# Nanobody substitutions against a RelE/ParE family toxin

The target was a bacterial toxin of the RelE/ParE family, from a type II toxin-antitoxin system.

Target sequence: MKGCELSPEARDDLQEIWTYIASDNPGAADKLEEDIYAACEFLSENPHVGHKRPDLTDEPVRFWPVRGHYLVMYLPDTKPLKIVRILQGARDASSQLQS

Starting nanobody, numbered sequentially along the chain: EVQLVESGGGLVQPGGSLRLSCAASGRTSGVTFKGWYRQAPGKGRELVAGISAAGDWTGYADSVKGRFTISRDNAKNTLYLQMNSLRPEDTAVYYCAFTALVRDGGYEYYYDYWGQGTLVTVSS

Predicted complex (target, then binder):
């Protein structure tokens, strides 16, 4: 089965995160990117293990934290698995969704 | 403020079985996910198996599907990993981890609680 597909918005999210980290430590930025892609692959094979946040959205999306600071937001019932956003968990996720 | 203690690791021959246990203590409110991870020498830590906090879903890495089974006992606050048909490439330190959503001072973030690890060696 094909893995996952990042939306244009999720690709932009990842680029922003990578660029921010890489300004200080390019190796750490690459490792985070690897961890995010590994998470997406796991989710593509196990799409319902992520959790819902009904306090944030009524959309049929699930959330998967990576390293405790980042959230992969995805549509579990898609093939390939659609990654909608990659959010920073240190801020209120609802404010990130409203922008 | 969750403390996790793994047990059940050891030396086993290829084709053998082991059952890992992860006893949890402390406050478990806010936990969204429980998982088993492993780290072989010189390699990164990888997710092997997980279960949602509600228990309605389990997931496995492709390398262990059909051989490993994650389960839990909520009355004992314990997470299990049954490992069958073990192979030398399963040799690693195995870690139990719980992921919780934490809210602190108007901020929220996800926090991983980790055990100390238990060594599994698969060798003839």
């Amino acid at each position: 089965m094909k893995g996952c597909e990042l939306s244009p918005e999720a690709r932009d999210d990842l680029q922003e995160i990578w660029t921010y980290i890489a300004s200080d430590n390019p190796g750490a930025a690459d490792k985070l990117e690897e961890d995010i892609y590994a998470a997406c692959e796991f989710l593509s094979e196990n799409p319902h293990v992520g959790h819902k946040r009904p306090d944030l959205t009524d959309e049929p999306v699930r959330f998967w934290p990576v390293r405790g600071h980042y959230l992969v937001m995805y549509l579990p019932d898609t093939k390939p698995l659609k990654i909608v956003r990659i959010l920073q968990g240190a801020r209120d996720a609802s404010s990130q969704l409203q922008s | 403020e969750v403390q996790l203690v793994e047990s059940g690791g050891g030396l086993v021959q290829p084709g053998g079985s082991l059952r890992l246990s992860c006893a949890a203590s402390g406050r478990t409110s806010g936990v969204t996910f429980k998982g088993w991870y492993r780290q072989a020498p010189g390699k990164g830590r990888e997710l092997v198996a997980g279960i949602s906090a509600a228990g309605d879903w389990t997931g496995y890495a492709d390398s262990v599907k059909g051989r490993f089974t994650i389960s839990r006992d909520n009355a004992k606050n314990t997470l299990y990993l049954q490992m069958n048909s073990l192979r030398p490439e399963d040799t690693a330190v195995y870690y139990c981890a719980f992921t919780a959503l934490v809210r602190d001072g108007g901020y929220e973030y996800y926090y991983d609680y980790w055990g100390q690890g238990t060594l599994v060696t698969v060798s003839s």

All structures and effects described here are computed predictions that have not been verified by experiment.

## Y110L

The Y110L substitution seemed to hurt predicted binding badly. In the starting design, which served as the first template, CDR3 residue Tyr110 hydrogen-bonded to the target's His51 and Arg53. It also lay against His51, Pro65, Gly68 and Leu71 and shared a backbone hydrogen bond with Gly68. Leucine has neither ring nor hydroxyl, and the mutant could not be placed reliably on the target.

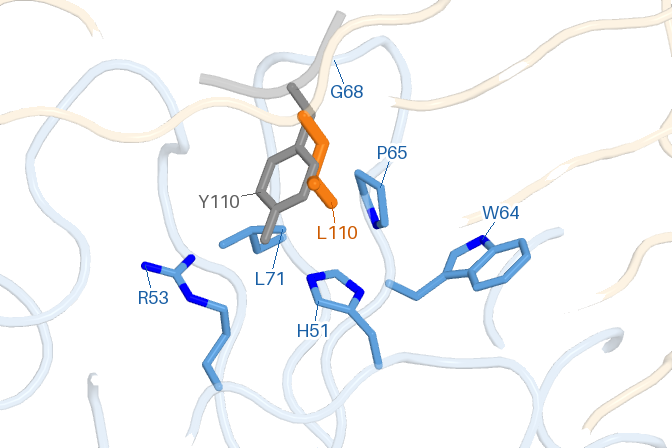
Y110L overlaid on the template's pose near His51, Arg53, Pro65 and Leu71, with the old side chain gray, the new one orange and target residues blue. Here and below, any dashes link polar atoms that lie close in one sampled model; some don't hold up in repeat predictions, and the text doesn't count them.

## Y110F

With Y110F, binding was predicted to be poorer, and the pose was uncertain. Phenylalanine kept the ring and cost less than leucine had. The remaining deficit suggested that the hydroxyl mattered too, probably as a partner for the target's His51 and Arg53.

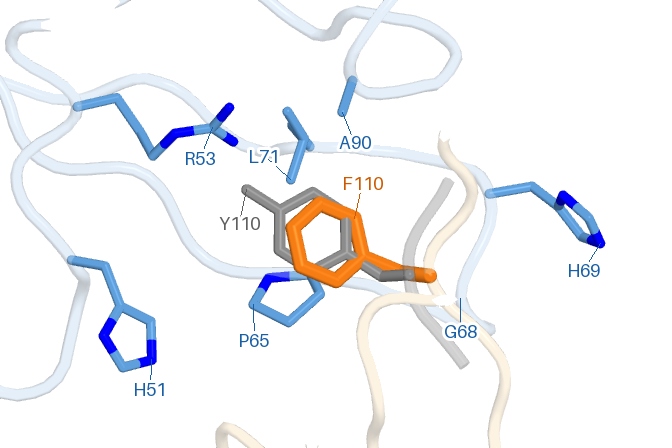
Y110F with target residues His51, Arg53, Pro65, Gly68 and Leu71.

## T32V/A54D

After T32V/A54D, the complex was expected to form more readily. In CDR1, Val32 rested against the target's His51 as threonine had, with a methyl replacing the hydroxyl. In CDR2, Ala54 had lacked a stable contact, whereas Asp54 formed a salt bridge with Arg62 on a target strand. The charge pair was a plausible source of the gain, but neither substitution was tested alone. This mutant became the template.

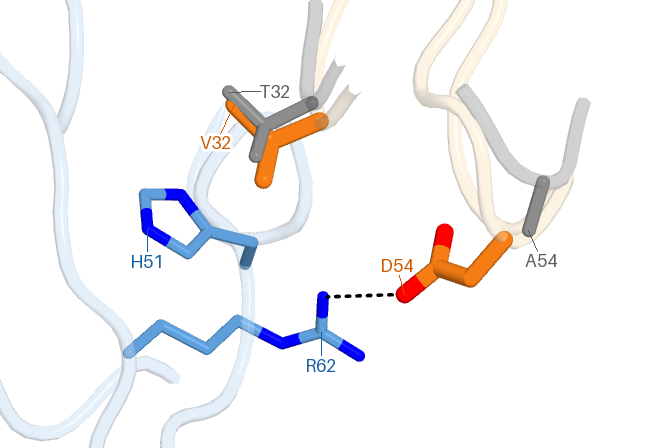
T32V/A54D with target residues His51 and Arg62.

## Y110V

According to the structural model, Y110V sharply decreased binding, and no dependable pose emerged. In the new template, Tyr110 still hydrogen-bonded to the target's His51 and Arg53 and touched His51, Pro65, Gly68 and Leu71. Valine was probably too short to span this patch, and its side chain cannot form hydrogen bonds.

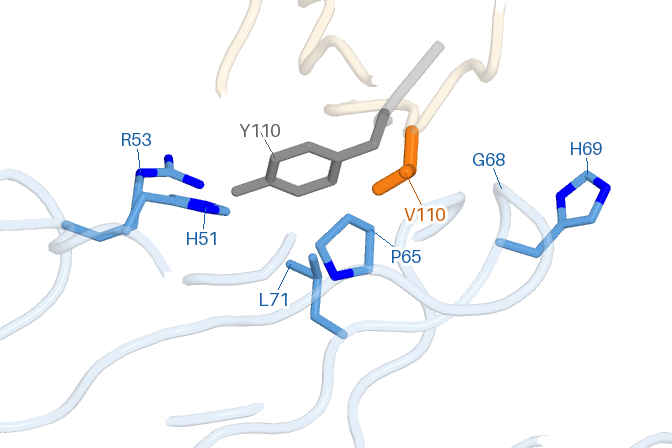
Y110V with target residues His51, Arg53, Pro65, Gly68 and Leu71.

## R103D

R103D appeared to weaken predicted binding. Arg103 in CDR3 had faced mixed charges, forming a salt bridge with the target's Asp55 while sitting close to the positive Arg53. Aspartate might have paired with Arg53, but it made no lasting contact. The reversal thus gave up a salt bridge without supplying a replacement.

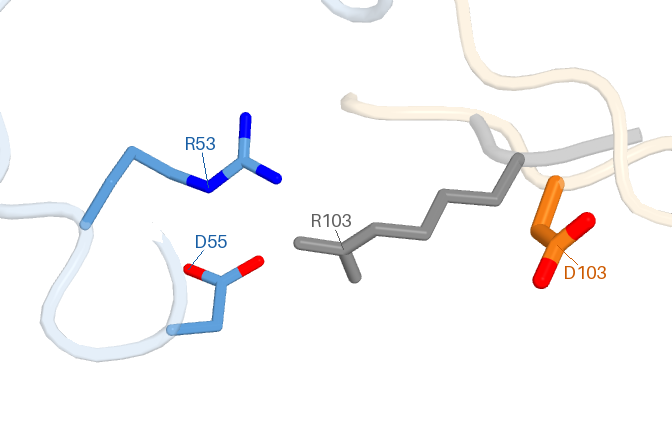
R103D with target residues Arg53 and Asp55.

## Y110L on the T32V/A54D template

When Y110L was made on this template, the predicted binding was far poorer, with no trustworthy pose. Val32 and Asp54 evidently could not compensate for losing the tyrosine's hydrogen bonds and ring packing.

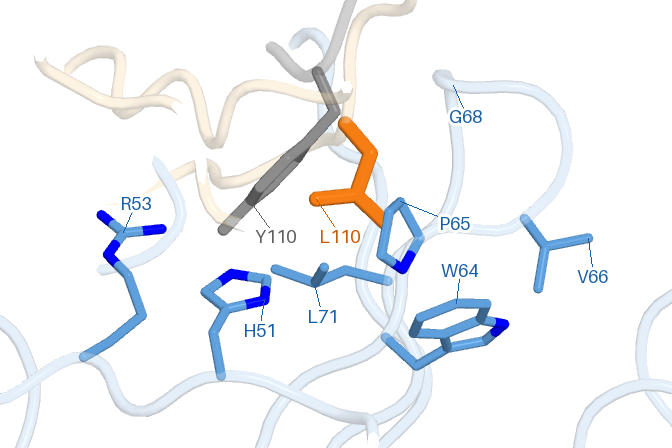
Y110L overlaid on the template's pose near target residues His51, Arg53, Pro65 and Leu71.

## Y110T

With Y110T, the complex was expected to form much less readily, and its geometry was unresolved. Threonine has a hydroxyl, but holds it close to the backbone. It probably could neither reach the target's His51 and Arg53 nor cover Pro65 and Leu71 as the ring had.

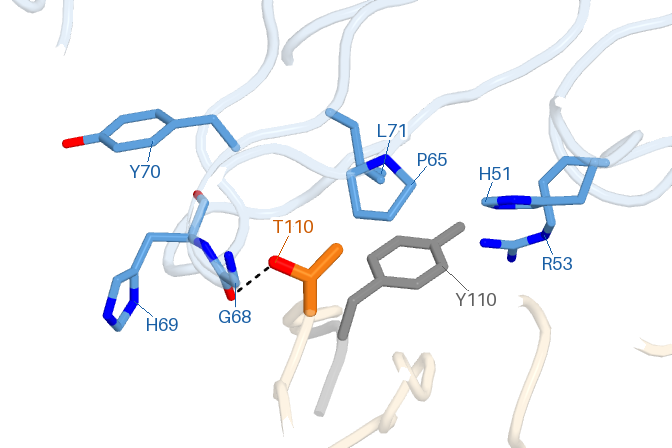
Y110T with target residues His51, Arg53, Pro65, Tyr70 and Leu71.

## E108L

In the model, E108L greatly decreased binding and left the nanobody without a reliable placement. Glu108 in CDR3 had formed a salt bridge with the target's Arg53, while also lying near the negative Asp55. Leucine removed both the attraction and the repulsion, and the result suggested that the salt bridge counted for much more.

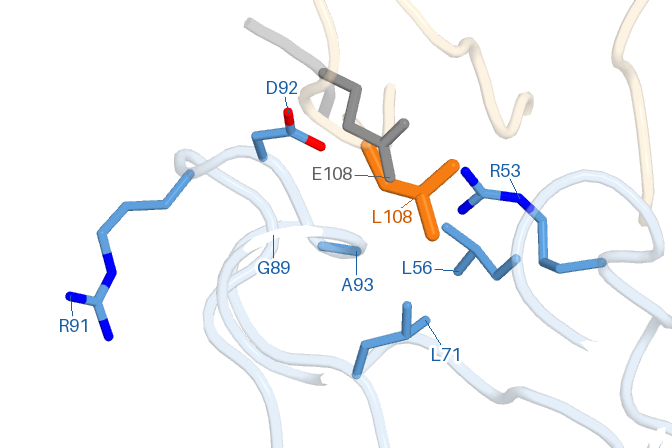
E108L overlaid on the template's pose near target residues Arg53, Leu56, Leu71 and Ala93.

## D56S/T99Y

The D56S/T99Y pair seemed to hurt predicted binding. Position 56 in CDR2 had no persistent target contact as either aspartate or serine. In CDR3, Thr99 had only grazed the target's Pro65, and Tyr99 packed against it. Aromatic rings often sit well on proline, so the contacts did not explain the decline, and it could not be assigned to either substitution.

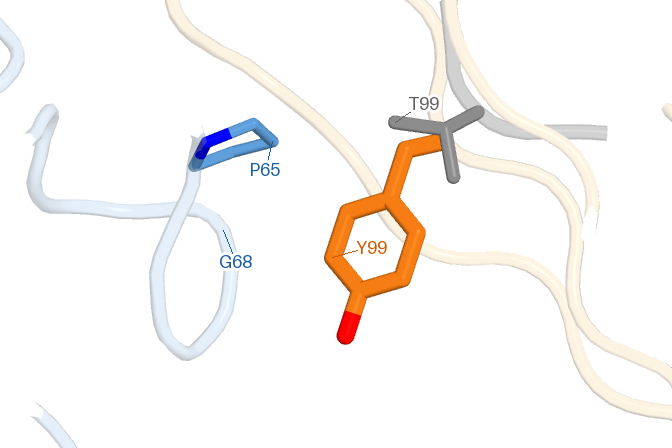
T99Y with target residues Pro65 and Gly68.

## L101R/Y107K

With L101R/Y107K, binding was predicted to be far poorer, and no credible pose was found. In CDR3, Leu101 had leaned on the target's Arg53, and Tyr107 had brushed Ala90. Both became positive, near a surface that already carried Arg53 and Arg91. Repulsion and lost packing were both plausible causes, though the two substitutions were not separated.

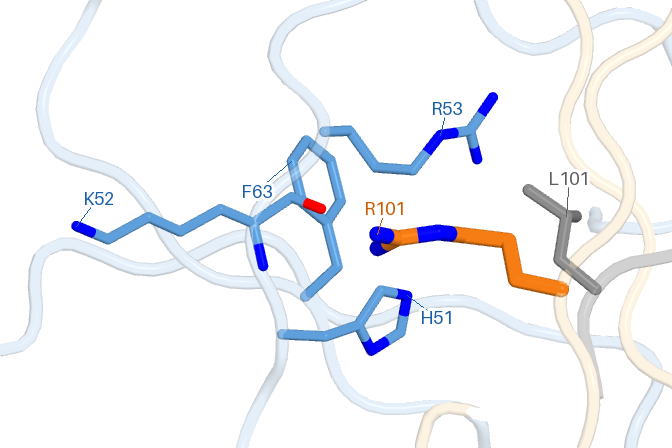
L101R overlaid on the template's pose near target residues His51, Lys52, Arg53 and Phe63.

## Y107D/Y110E

After Y107D/Y110E, the complex was expected to form far less readily, with no well-defined pose. Two CDR3 rings gave way to acids. Tyr107 had made only slight contact with the target's Ala90, so losing Tyr110 was the likelier cause, given the single substitutions there. Glutamate could in principle pair with the target's Arg53, but would be a poor match for Pro65 and Leu71.

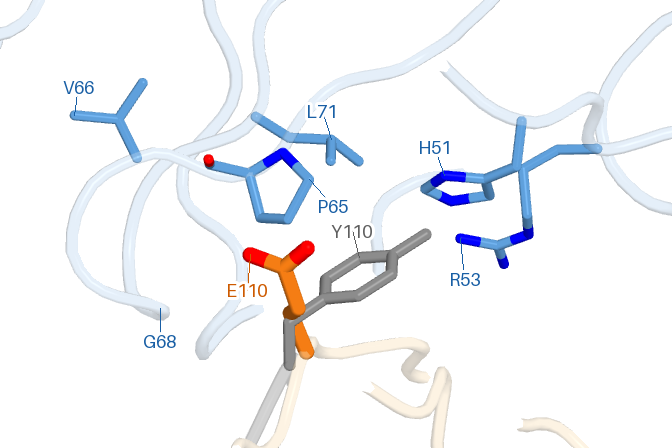
Y110E overlaid on the template's pose near target residues His51, Arg53, Pro65 and Leu71.

## V32I/L101G

According to the model, V32I/L101G decreased binding. The larger Ile32 kept the contact with the target's His51 and also reached Pro65, while Gly101 lost leucine's packing on Arg53. Elsewhere, the binder's Asp56 met the target's Arg62, and Glu108 moved away from the target's Asp55 and gained a backbone hydrogen bond to Gly89. The lost leucine contact or a floppier CDR3 may have outweighed these gains, but neither substitution was isolated.

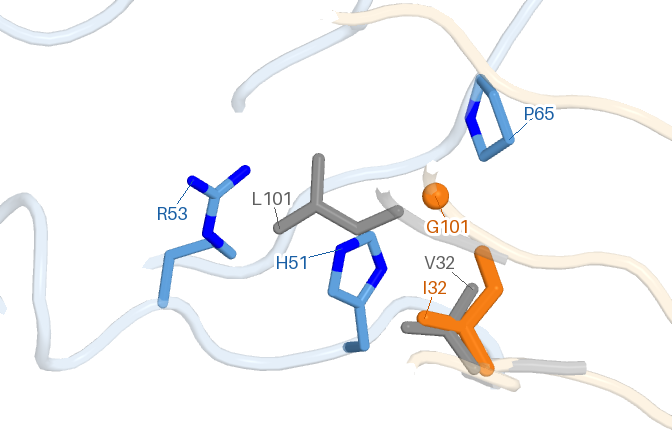
V32I/L101G with target residues His51, Arg53 and Pro65.

## R103Y

R103Y seemed to help predicted binding greatly. Tyr103 gave up arginine's salt bridge with the target's Asp55, escaped the like charge of Arg53 and packed against Ala93 in a target loop. Aspartate had also removed the positive charge, yet fared worse than arginine. The benefit therefore probably came from having an uncharged side chain large enough to reach Ala93. This mutant became the template.

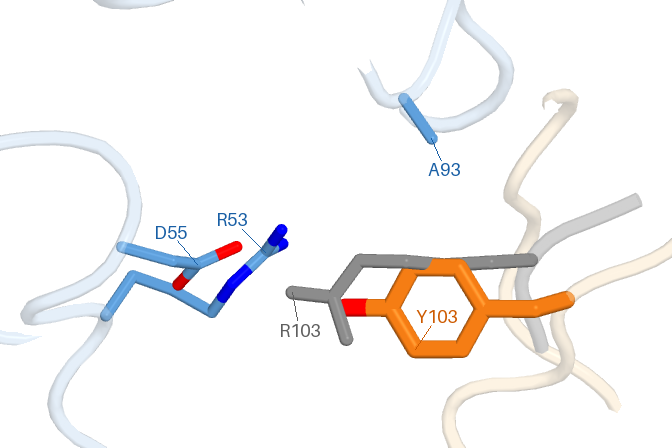
R103Y with target residues Arg53, Asp55 and Ala93.

## E108L/Y110L

When E108L/Y110L was made, the predicted binding was much poorer and the pose unreliable. In the template, Glu108 paired with the target's Arg53 and now also touched Ala93, while Tyr110 retained its hydrogen bonds to His51 and Arg53. Leucine side chains could supply none of these polar links. Each substitution had been very costly alone on an earlier template, and Tyr103 did not rescue the pair.

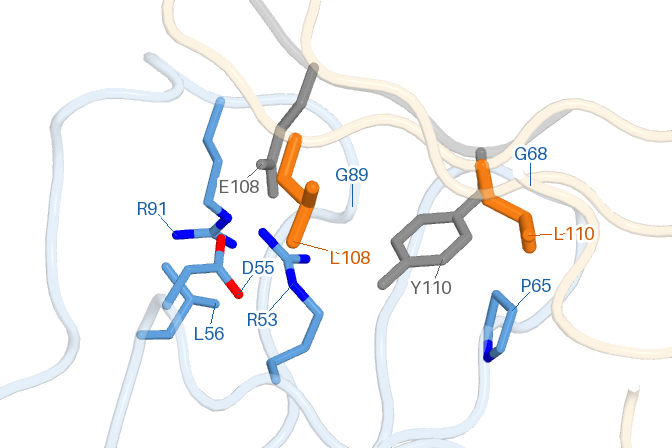
E108L/Y110L overlaid on the template's pose near target residues Arg53, Asp55, Pro65 and Gly68.

## Y110D

With Y110D, the complex was expected to form much less readily and could not be modelled with confidence. Aspartate put a short, charged group where the ring had covered the target's His51, Pro65 and Leu71. As with threonine, polarity without the ring appeared insufficient.

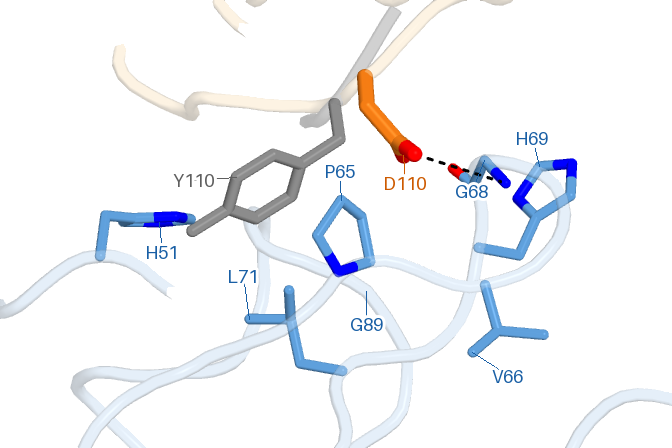
Y110D with target residues His51, Pro65, Gly68 and Leu71.

## T58S

In the model, T58S left binding essentially unaffected. Threonine and serine at this CDR2 position both only skimmed the target's Asn46 and Val49, so the methyl group apparently contributed little. The template kept Thr58.

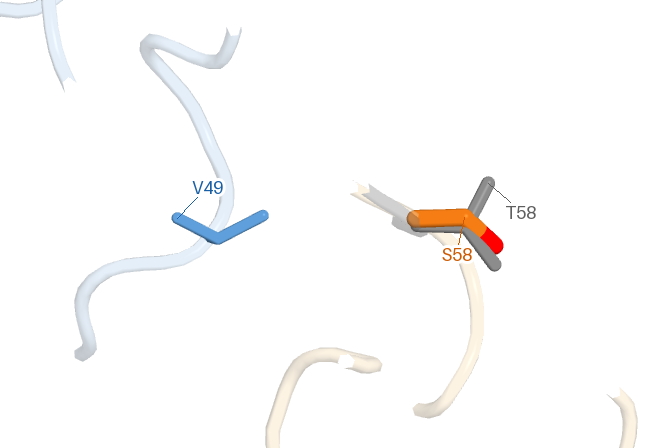
T58S with target residue Val49.

## The resulting design

The best design carried T32V/A54D/R103Y. It was predicted to bind far better than the starting nanobody, with moderate confidence in the modelled interface.

Its sequence: EVQLVESGGGLVQPGGSLRLSCAASGRTSGVVFKGWYRQAPGKGRELVAGISADGDWTGYADSVKGRFTISRDNAKNTLYLQMNSLRPEDTAVYYCAFTALVYDGGYEYYYDYWGQGTLVTVSS

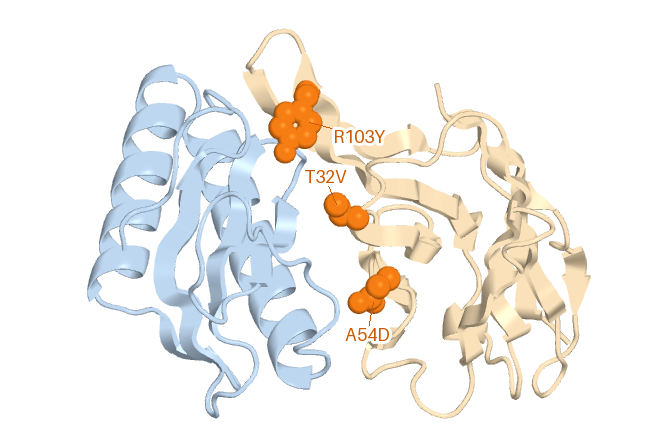
The final complex, with the target pale blue, the binder pale orange and side chains that differ from the start as orange spheres.

## What the predictions favored

The predictions favored a CDR3 built around the target's His51 and Arg53. Binder position 110 needed tyrosine, probably for its combination of a ring on Pro65 and Leu71 and a hydroxyl for hydrogen bonding. Phenylalanine was the least damaging replacement, while aliphatic, small polar and acidic residues were all very costly. Glutamate at 108, paired with the target's Arg53, was strongly preferred to leucine. At 103, an uncharged ring against the target's Ala93 outperformed both arginine and aspartate.

Leucine at 101 and tyrosine at 107, which finally packed on the target's Arg53 and Arg91, looked worth keeping, although they were only changed in pairs. Val32 and Asp54 were favored together, but the salt bridge from Asp54 to the target's Arg62 was not among the final contacts. Position 58 accepted serine or threonine.

Other contacts went untested. The binder's Phe33 and Leu47 covered the target's Trp64, with Leu47 also on Phe42, and CDR2 residues Ser52 and Trp57 met the target's Val49 and His48. Framework Lys65 paired with the target's Glu45, which also had the binder's like-charged Asp62 nearby.

Overall, the predictions argued against removing the CDR3 aromatic packing or the polar links to the target's Arg53 and, more tentatively, against placing positive charge beside that arginine.